# A nanobody against a Chloroflexota aspartyl protease

How does one binding surface accommodate oily side chains, charged groups and bare backbone, all side by side? That is the problem posed by this site on an aspartyl protease from Chloroflexota. Nonpolar groups gain from burial, while polar groups need partners to replace the water they lose. Every structure and binding effect we discuss is a model prediction, and experiments might tell a different story.

Here is the target: MEPGAMGFVHVNIRLSNPSEPDRAEEVNVLVDTGATLSVFPSGLLDRLGIQRTGQRRLRGFGGVIMRATGTVNLTYGGEVAGVTAVFGEDSDPTVMGVTALESLGFNVNPVAGGLDRVEMLI

And here is our starting nanobody: QVQLVESGGGLVQPGGSLRLSCAASGSDFGAFATGWYRQAPGKQRELVAHIYYGGAPKYADSVKGRFTISRDNAKNTVYLQMNSLKPEDTAVYYCNELHRGSLFSDGDDGLGYDSWGQGTQVTVSS

The two are predicted to dock like this:
């Protein structure tokens, strides 16, 4: 059996309110390079005081859905980035998407099961 | 390539129960998402239940409270427990899996690649 080169990668990240930096929670998330935006549980974002400032049309099982979005700070590996995140319903996955990875400066390493820092566009 | 095998269908009386299974093979990875669809004669295939990895199950209104989707990660198998079956539940039931890389994308994201099983017939009749 091959190692899981394309296996699921989970990371722990810190989510925080950009306007209230001490208002933060740690979360374990699946890294999904197929998702543009990160998706976090609405209850978690509400506890952080993240405001719904937009919405997006997304694809899921059963077709196209509409979800609210807001701005949240993500911290990982000593890097902080403010990103647009989706307010997820209970059935939605919790994922870190491509915009968050790029903003934080990391790539996925599915063999090692984590993220690798991208030093630049070396 | 992932191969899906549905099983557990059959003939049952109204009020009865069945447990459908969707077993995946040919992949070293678990499914990112699995959904159960059904298609009655002359109707379009409809989603009745789904579950994302790490997410809560979701159900169509017509089956809430009667159907339960669950996942056994050790067996790489997703189940659909169907209780209190009604004649309108008669259909061919299909499972479908989505692999990572294309769910919940903005804009140009297509659906992930669909892996359909052959289906299992459920008939609810006196």
């Amino acid at each position: 059996m091959e190692p899981g080169a394309m296996g699921f990668v989970h990371v722990n990240i810190r989510l925080s309110n950009p306007s209230e930096p001490d208002r933060a929670e740690e979360v374990n998330v699946l890294v999904d390079t197929g998702a543009t935006l990160s998706v976090f549980p609405s209850g978690l974002l509400d506890r952080l005081g993240i405001q719904r400032t937009g919405q997006r049309r997304l694809r899921g099982f059963g077709g196209v859905i509409m979800r609210a979005t807001g701005t949240v700070n993500l911290t990982y590996g000593g890097e902080v980035a403010g990103v647009t995140a989706v307010f997820g319903e209970d059935s939605d996955p919790t994922v870190m998407g491509v915009t968050a990875l790029e903003s934080l400066g990391f790539n996925v390493n599915p063999v090692a099961g984590g993220l690798d820092r991208v030093e630049m566009l070396i | 390539q992932v191969q899906l095998v549905e099983s557990g269908g059959g003939l049952v009386q109204p009020g009865g129960s069945l447990r459908l299974s969707c077993a995946a093979s040919g992949s070293d990875f678990g499914a990112f998402a699995t959904g159960w669809y059904r298609q009655a004669p002359g109707k379009q295939r409809e989603l009745v239940a789904h579950i994302y990895y790490g997410g809560a199950p979701k159900y169509a209104d017509s089956v809430k409270g009667r159907f339960t989707i669950s996942r056994d990660n050790a067996k790489n198998t997703v189940y659909l427990q169907m209780n209190s079956l009604k004649p309108e539940d008669t259909a061919v039931y299909y499972c479908n899996e989505l692999h990572r890389g294309s769910l919940f994308s903005d804009g140009d994201d297509g659906l992930g690649y669909d892996s359909w099983g052959q289906g299992t017939q459920v008939t609810v009749s006196s």

Numbering runs sequentially along each chain, without an antibody scheme. Each design is compared with the parent sequence, meaning the best one so far, and swaps always refer to the binder.

## The aromatic face

We begin with Y52W and L111D. In comparison to the parent sequence, this binder shows a large predicted loss of affinity. In the parent, Tyr52 in CDR2 hydrogen-bonds to the backbone of target Phe61 and rests against that residue and Pro93, while Leu111 in CDR3 leans on target Arg59. The variant cannot be placed reliably. Tryptophan may fit the tyrosine's space poorly, but either swap could be responsible.

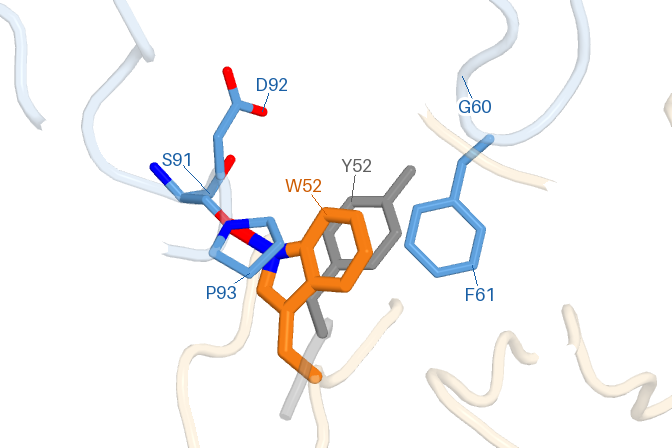
Y52W beside target Phe61 and Pro93, with the old side chain gray, the new one orange and target residues blue. The close-ups each come from a single predicted structure, whose polar contacts are dashed; only those that persist from model to model count as bonds in the text.

Next come A33M, G35H, Y53R and S105P. What they do, basically, is sharply reduce predicted binding. The parent's Ala33 touches target Phe61, with Gly35 close by, and Tyr53 covers target Phe8 and His10. Ser105 skims the target around Arg57. No dependable pose emerges, so crowding near Phe61 is only one possible explanation.

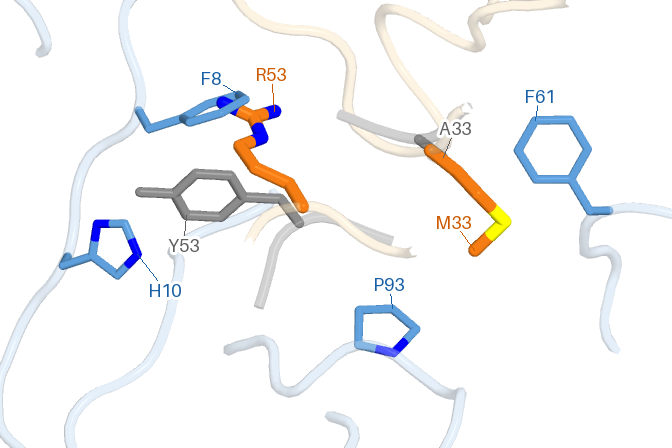
Y53R and A33M, laid onto the parent's pose, with target Phe8, His10 and Phe61.

With F32E, Y52F, L103I and D106G, modelled binding worsens greatly. We lose Tyr52's hydroxyl and put a charge where Phe32 meets the target's nonpolar Leu30, Pro93 and Val95. Both seem costly, whereas Leu103 and Asp106 make only glancing contact in this parent. The new arrangement is too uncertain to assign blame.

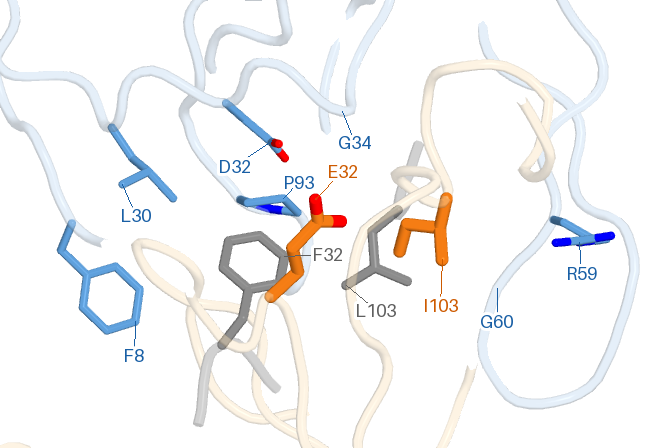
L103I and F32E near target Leu30, Asp32, Arg59 and Pro93.

## CDR1 and its neighbours

The F29S, T34S variant is predicted to be a stronger binder than the parent sequence. Phe29 lies against target Met6 and Gly7, but serine finds no lasting partner, and position 34 just grazes target Phe61 either way. Elsewhere, Ser102 gains a hydrogen bond to target Asp32, Asn96 reaches target Phe61, and Phe104 meets target Gly34, although Phe32 leaves target Pro93. The benefit therefore seems indirect. Both swaps enter the parent sequence.

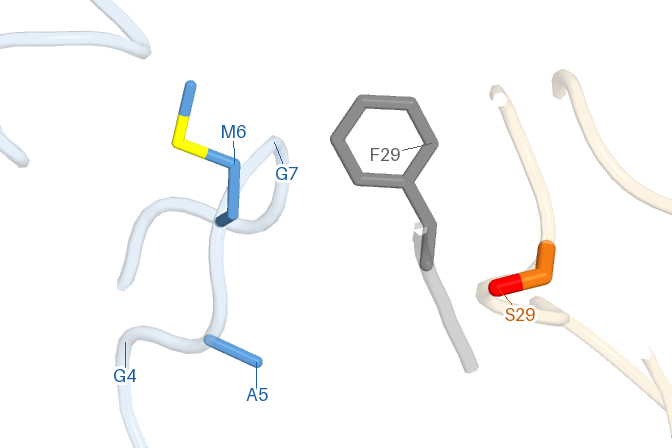
F29S alongside target Met6 and Gly7.

Predicted affinity after L98K and R100S, both in CDR3: reduced. Lysine keeps leucine's contact with target Phe61, and position 100 remains peripheral. But the pose shifts. Phe104 moves against target Leu58, Ile65 and Asp92, while Ser102 loses its hydrogen bonds to target Asp32 and Asn96 leaves target Phe61. The new packing apparently fails to cover those losses.

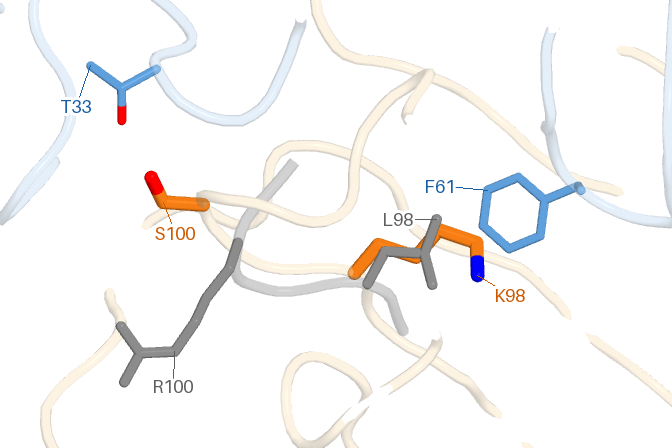
L98K and R100S with target Thr33 and Phe61.

In comparison to the parent sequence, the binder carrying G30Y and A56K shows a computed loss of affinity. Tyr30 adds contact with target Met6 and Phe8, while Lys56 stays against target Asp90 but lacks alanine's backbone hydrogen bond to it. Again the pose moves: Phe104 trades target Gly34 for Val39, Leu58 and Ile65, and Ser102 gives up a hydrogen bond to target Asp32.

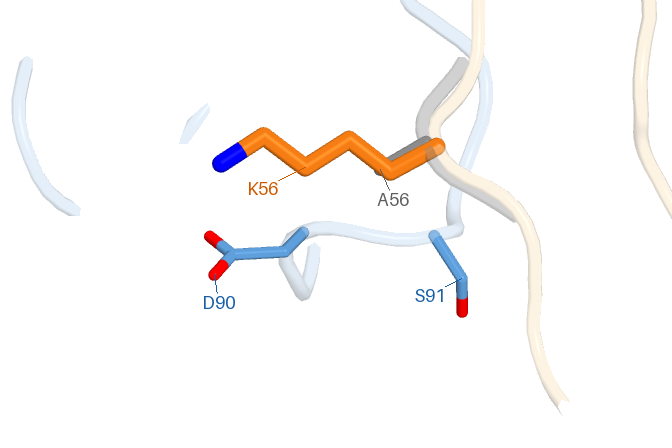
A56K next to target Asp90 and Ser91.

## CDR3 at the target's Arg59 strand

Now take G30Y, A56K, R100S and F104Y together. What this combination does is boost predicted binding. Tyr30 reaches target Phe8, which glycine hardly touches. Lys56 contacts target Asp90, without the backbone bond, and Ser100 sits lightly by target Asp32 and Gly34. Tyr104 keeps phenylalanine's contact with target Gly34 and its backbone hydrogen bond to target Arg59.

Relative to the previous design, R100S and F104Y jointly reverse the outcome. Perhaps the hydroxyl discourages the ring from settling in the target's oily patch around Leu58. All four swaps are carried forward.

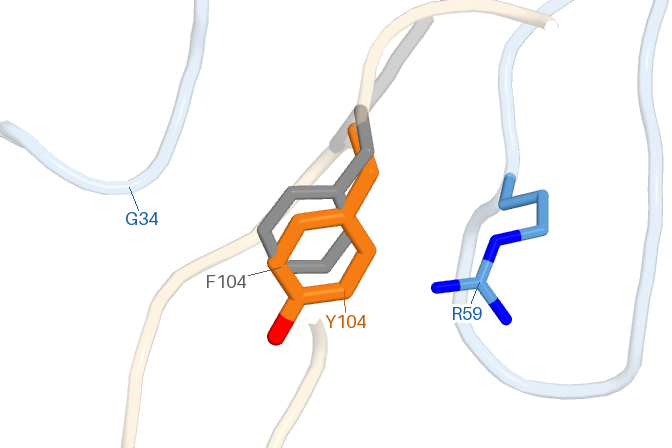
F104Y with target Gly34 and Arg59.

With F32W and Y104L, predicted binding holds about level. Tryptophan covers the same target residues as Phe32, namely Phe8, Leu30 and Asp32. Leucine exchanges Tyr104's Gly34 contact and Arg59 backbone bond for target Val39 and Pro93. The pair is tolerated, though its effects could cancel, and the parent stays.

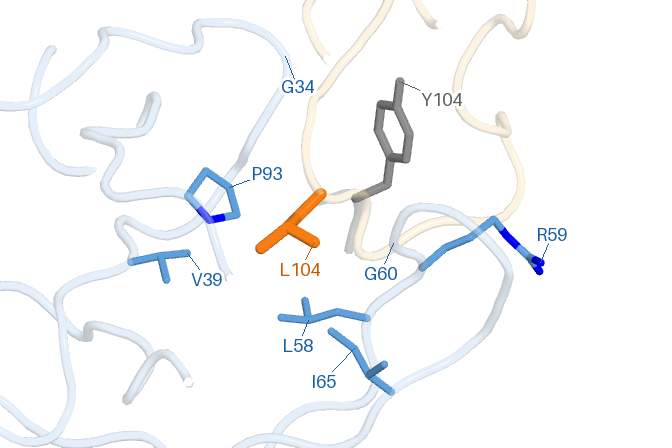
Y104L among target Gly34, Val39, Arg59 and Pro93.

## Around the target's Phe61, Arg57 and Phe8

The A33L, S34V, Y53F, N96F variant is modelled as a much weaker binder than the parent sequence. Positions 33, 34 and 96 all border target Phe61, and all grow. Tyr53, against target Phe8, His10 and Leu30, loses its hydroxyl. Overfilling the space around Phe61 is plausible, but we have no trustworthy pose to confirm it.

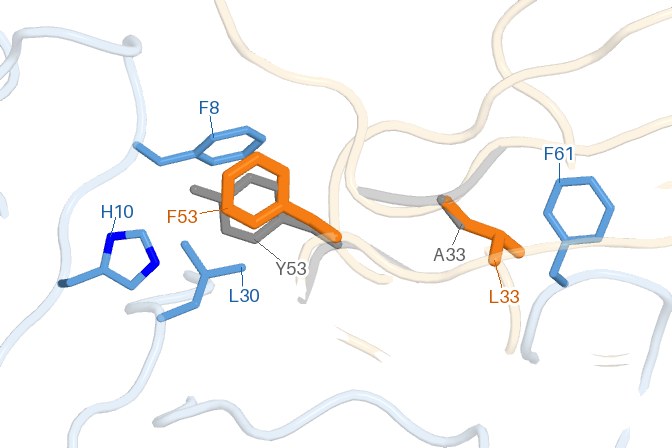
Y53F and A33L, superimposed on the parent's pose, with target Phe8, His10, Leu30 and Phe61.

Expected affinity after S100P and D106E: greatly reduced. In this parent, Asp106 holds target Arg57 through both a salt bridge and a backbone hydrogen bond. Glutamate keeps the charge but lengthens the reach, and proline restricts the backbone near target Asp32 and Gly34. Either might disturb CDR3; the variant's position is unresolved.

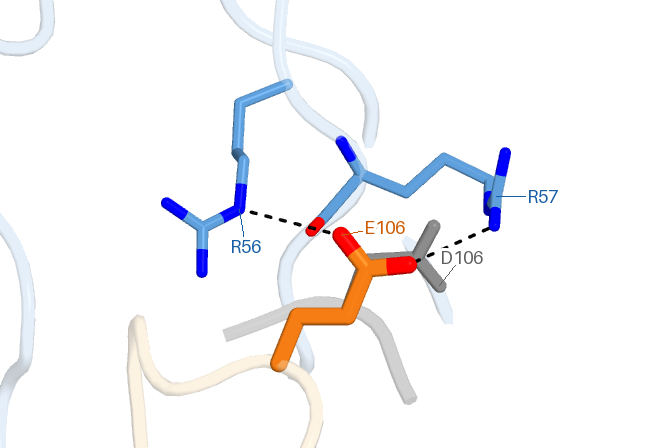
D106E beside target Arg56 and Arg57.

In comparison to the parent sequence, the binder carrying A31G, A33V, N96Q and S105F shows a steep predicted loss of affinity. Once more, Ala33 and Asn96 grow beside target Phe61. Ala31 only brushes target Phe8, and a bulky ring replaces Ser105 near target Thr36 and Leu58. With no convincing pose, crowding remains a guess.

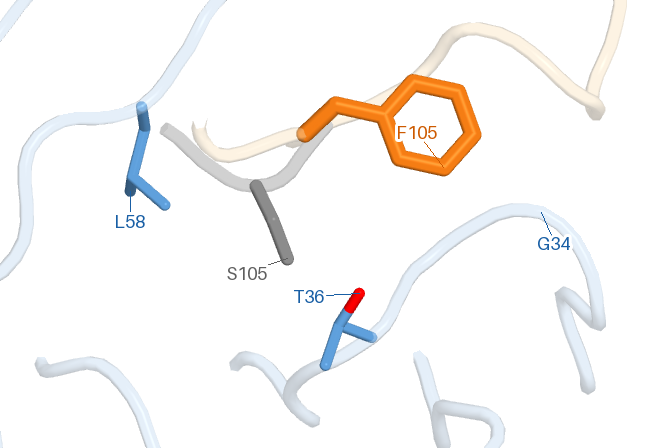
S105F near target Gly34, Thr36 and Leu58.

What A31F and Y53F do is substantially reduce computed binding. Phe31 touches target Phe8 as lightly as alanine does. Phe53 retains target Phe8 and His10 but loses Leu30, and Tyr104 leaves target Gly34. These modest changes do not really explain so large a drop.

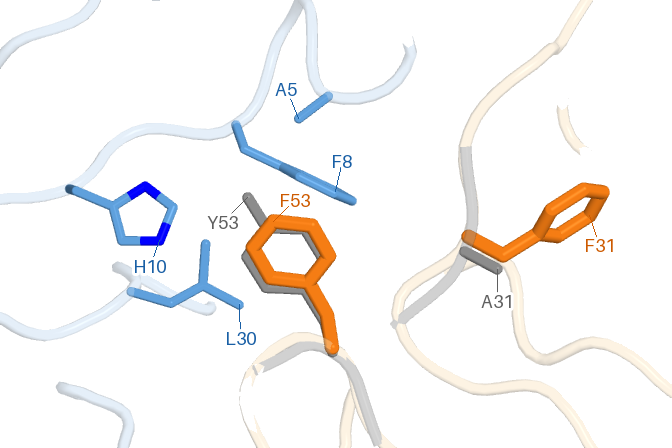
Y53F and A31F with target Phe8, His10 and Leu30.

## The target's Leu58 patch and adjoining loop

With F32L and Y104F, predicted binding worsens. Leucine keeps target Asp32 but loses the Phe8 and Leu30 contacts made by Phe32. Phe104 retains the backbone bond to target Arg59 and moves from Gly34 to Val39, Leu58, Ile65, Asp92 and Pro93. Meanwhile, backbone hydrogen bonds disappear between Ser102 and target Asp32, and between Asp106 and target Arg57. Again, extra packing comes with lost polar contacts.

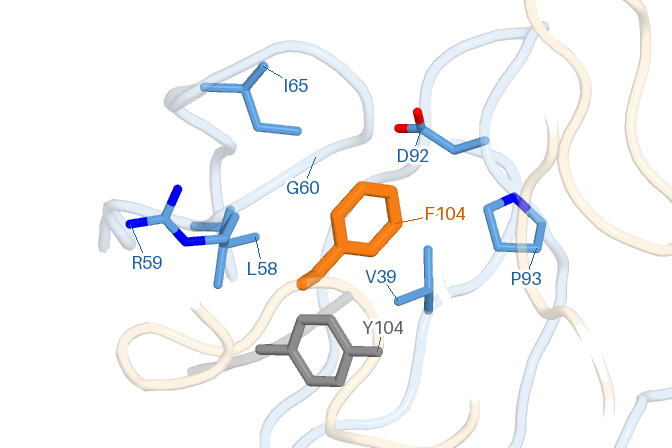
Y104F among target Val39, Leu58, Arg59, Ile65 and Pro93.

The A33G, L98K variant is predicted to be a stronger binder than the parent sequence. Glycine largely gives up alanine's contact with target Phe61, while lysine keeps leucine's and extends to target Gly60. Framework Tyr37 now hydrogen-bonds to the backbone of target Gly62, which Leu47 also contacts. Leu103 gains target Asp92, and Tyr104 leaves target Gly34.

Removing a methyl group may let the target loop seat more closely. But L98K also appears in a weaker design, and neither swap is tested alone. Both join the parent sequence.

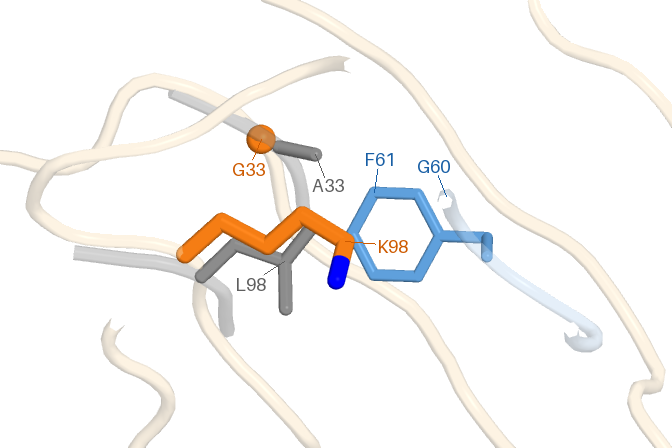
L98K and A33G beside target Gly60 and Phe61.

Modelled affinity after K98G and Y104F: reduced. Glycine gives up most of lysine's hold on target Gly60 and Phe61. Phe104 returns to the target's Leu58 patch, keeping its Arg59 backbone bond, while hydrogen bonds vanish from Ser102 to target Asp32, Asp106 to target Arg57, and Asp108 to target Thr36. Both swaps may contribute.

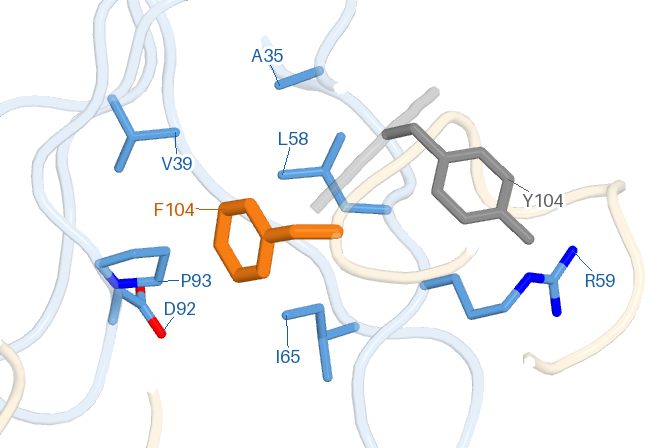
Y104F with target Val39, Leu58, Arg59 and Ile65.

In comparison to the parent sequence, the binder carrying Y52M and D106E shows a large predicted loss of affinity. Methionine still touches target Phe61 and Pro93, but loses Tyr52's backbone hydrogen bond and its contact with target Asp92. Where Asp106 forms salt bridges to target Arg57 and Arg59, glutamate keeps only Arg57 and leans toward Val64. Lys98 also leaves target Gly60. A new hydrogen bond from Tyr53 to target His10 apparently cannot compensate.

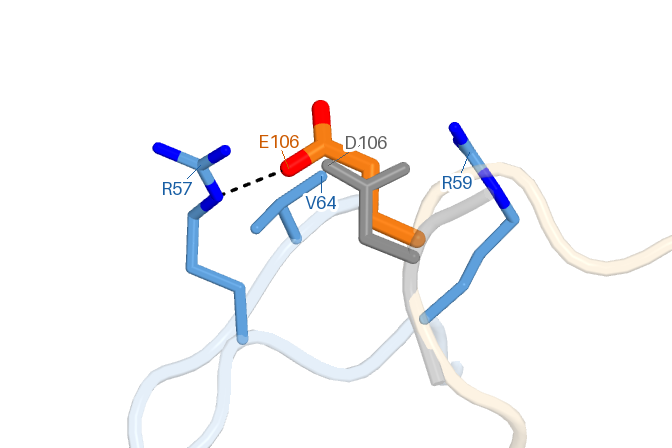
D106E with target Arg57, Arg59 and Val64.

## What this target asks of a binder

The best design carries F29S, G30Y, A33G, T34S, A56K, L98K, R100S and F104Y. It is predicted to bind far better than the starting nanobody, with moderate confidence in its interface.

Its sequence is: QVQLVESGGGLVQPGGSLRLSCAASGSDSYAFGSGWYRQAPGKQRELVAHIYYGGKPKYADSVKGRFTISRDNAKNTVYLQMNSLKPEDTAVYYCNEKHSGSLYSDGDDGLGYDSWGQGTQVTVSS

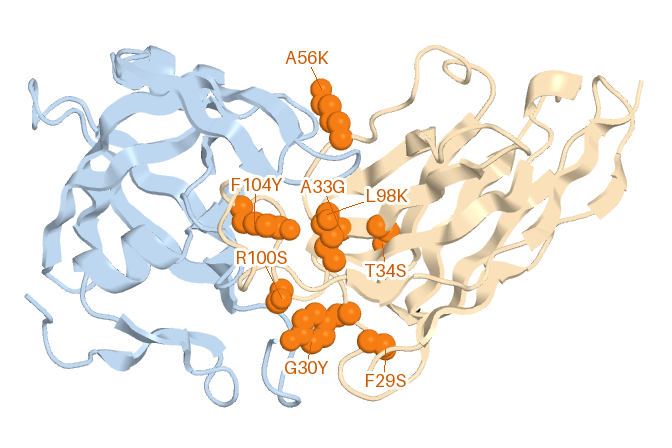
The whole final complex, with the target pale blue, the binder pale orange, and side chains that differ from the start as orange spheres.

Because swaps always come in groups, these lessons are inferences. The predictions favor surrounding target Phe61 with the binder's Tyr37, Leu47, His50, Tyr52, Asn96 and Lys98, while keeping position 33 small. Tyr52 supplies both a ring and a hydrogen bond. Around target Phe8 and Leu30, they favor aromatics: Tyr30, Tyr53, and phenylalanine or perhaps tryptophan at 32.

In CDR3, they favor polar pairing: Ser102 with target Asp32, Tyr104 with the backbone of target Arg59, and the short, acidic Asp106 with target Arg57 and Arg59.

They disfavor designs that add bulk beside target Phe61 or replace the binder's Tyr52, Tyr53 or Asp106. They also warn against filling the target's Leu58 patch with Phe104 when the price is CDR3's hydrogen bonds.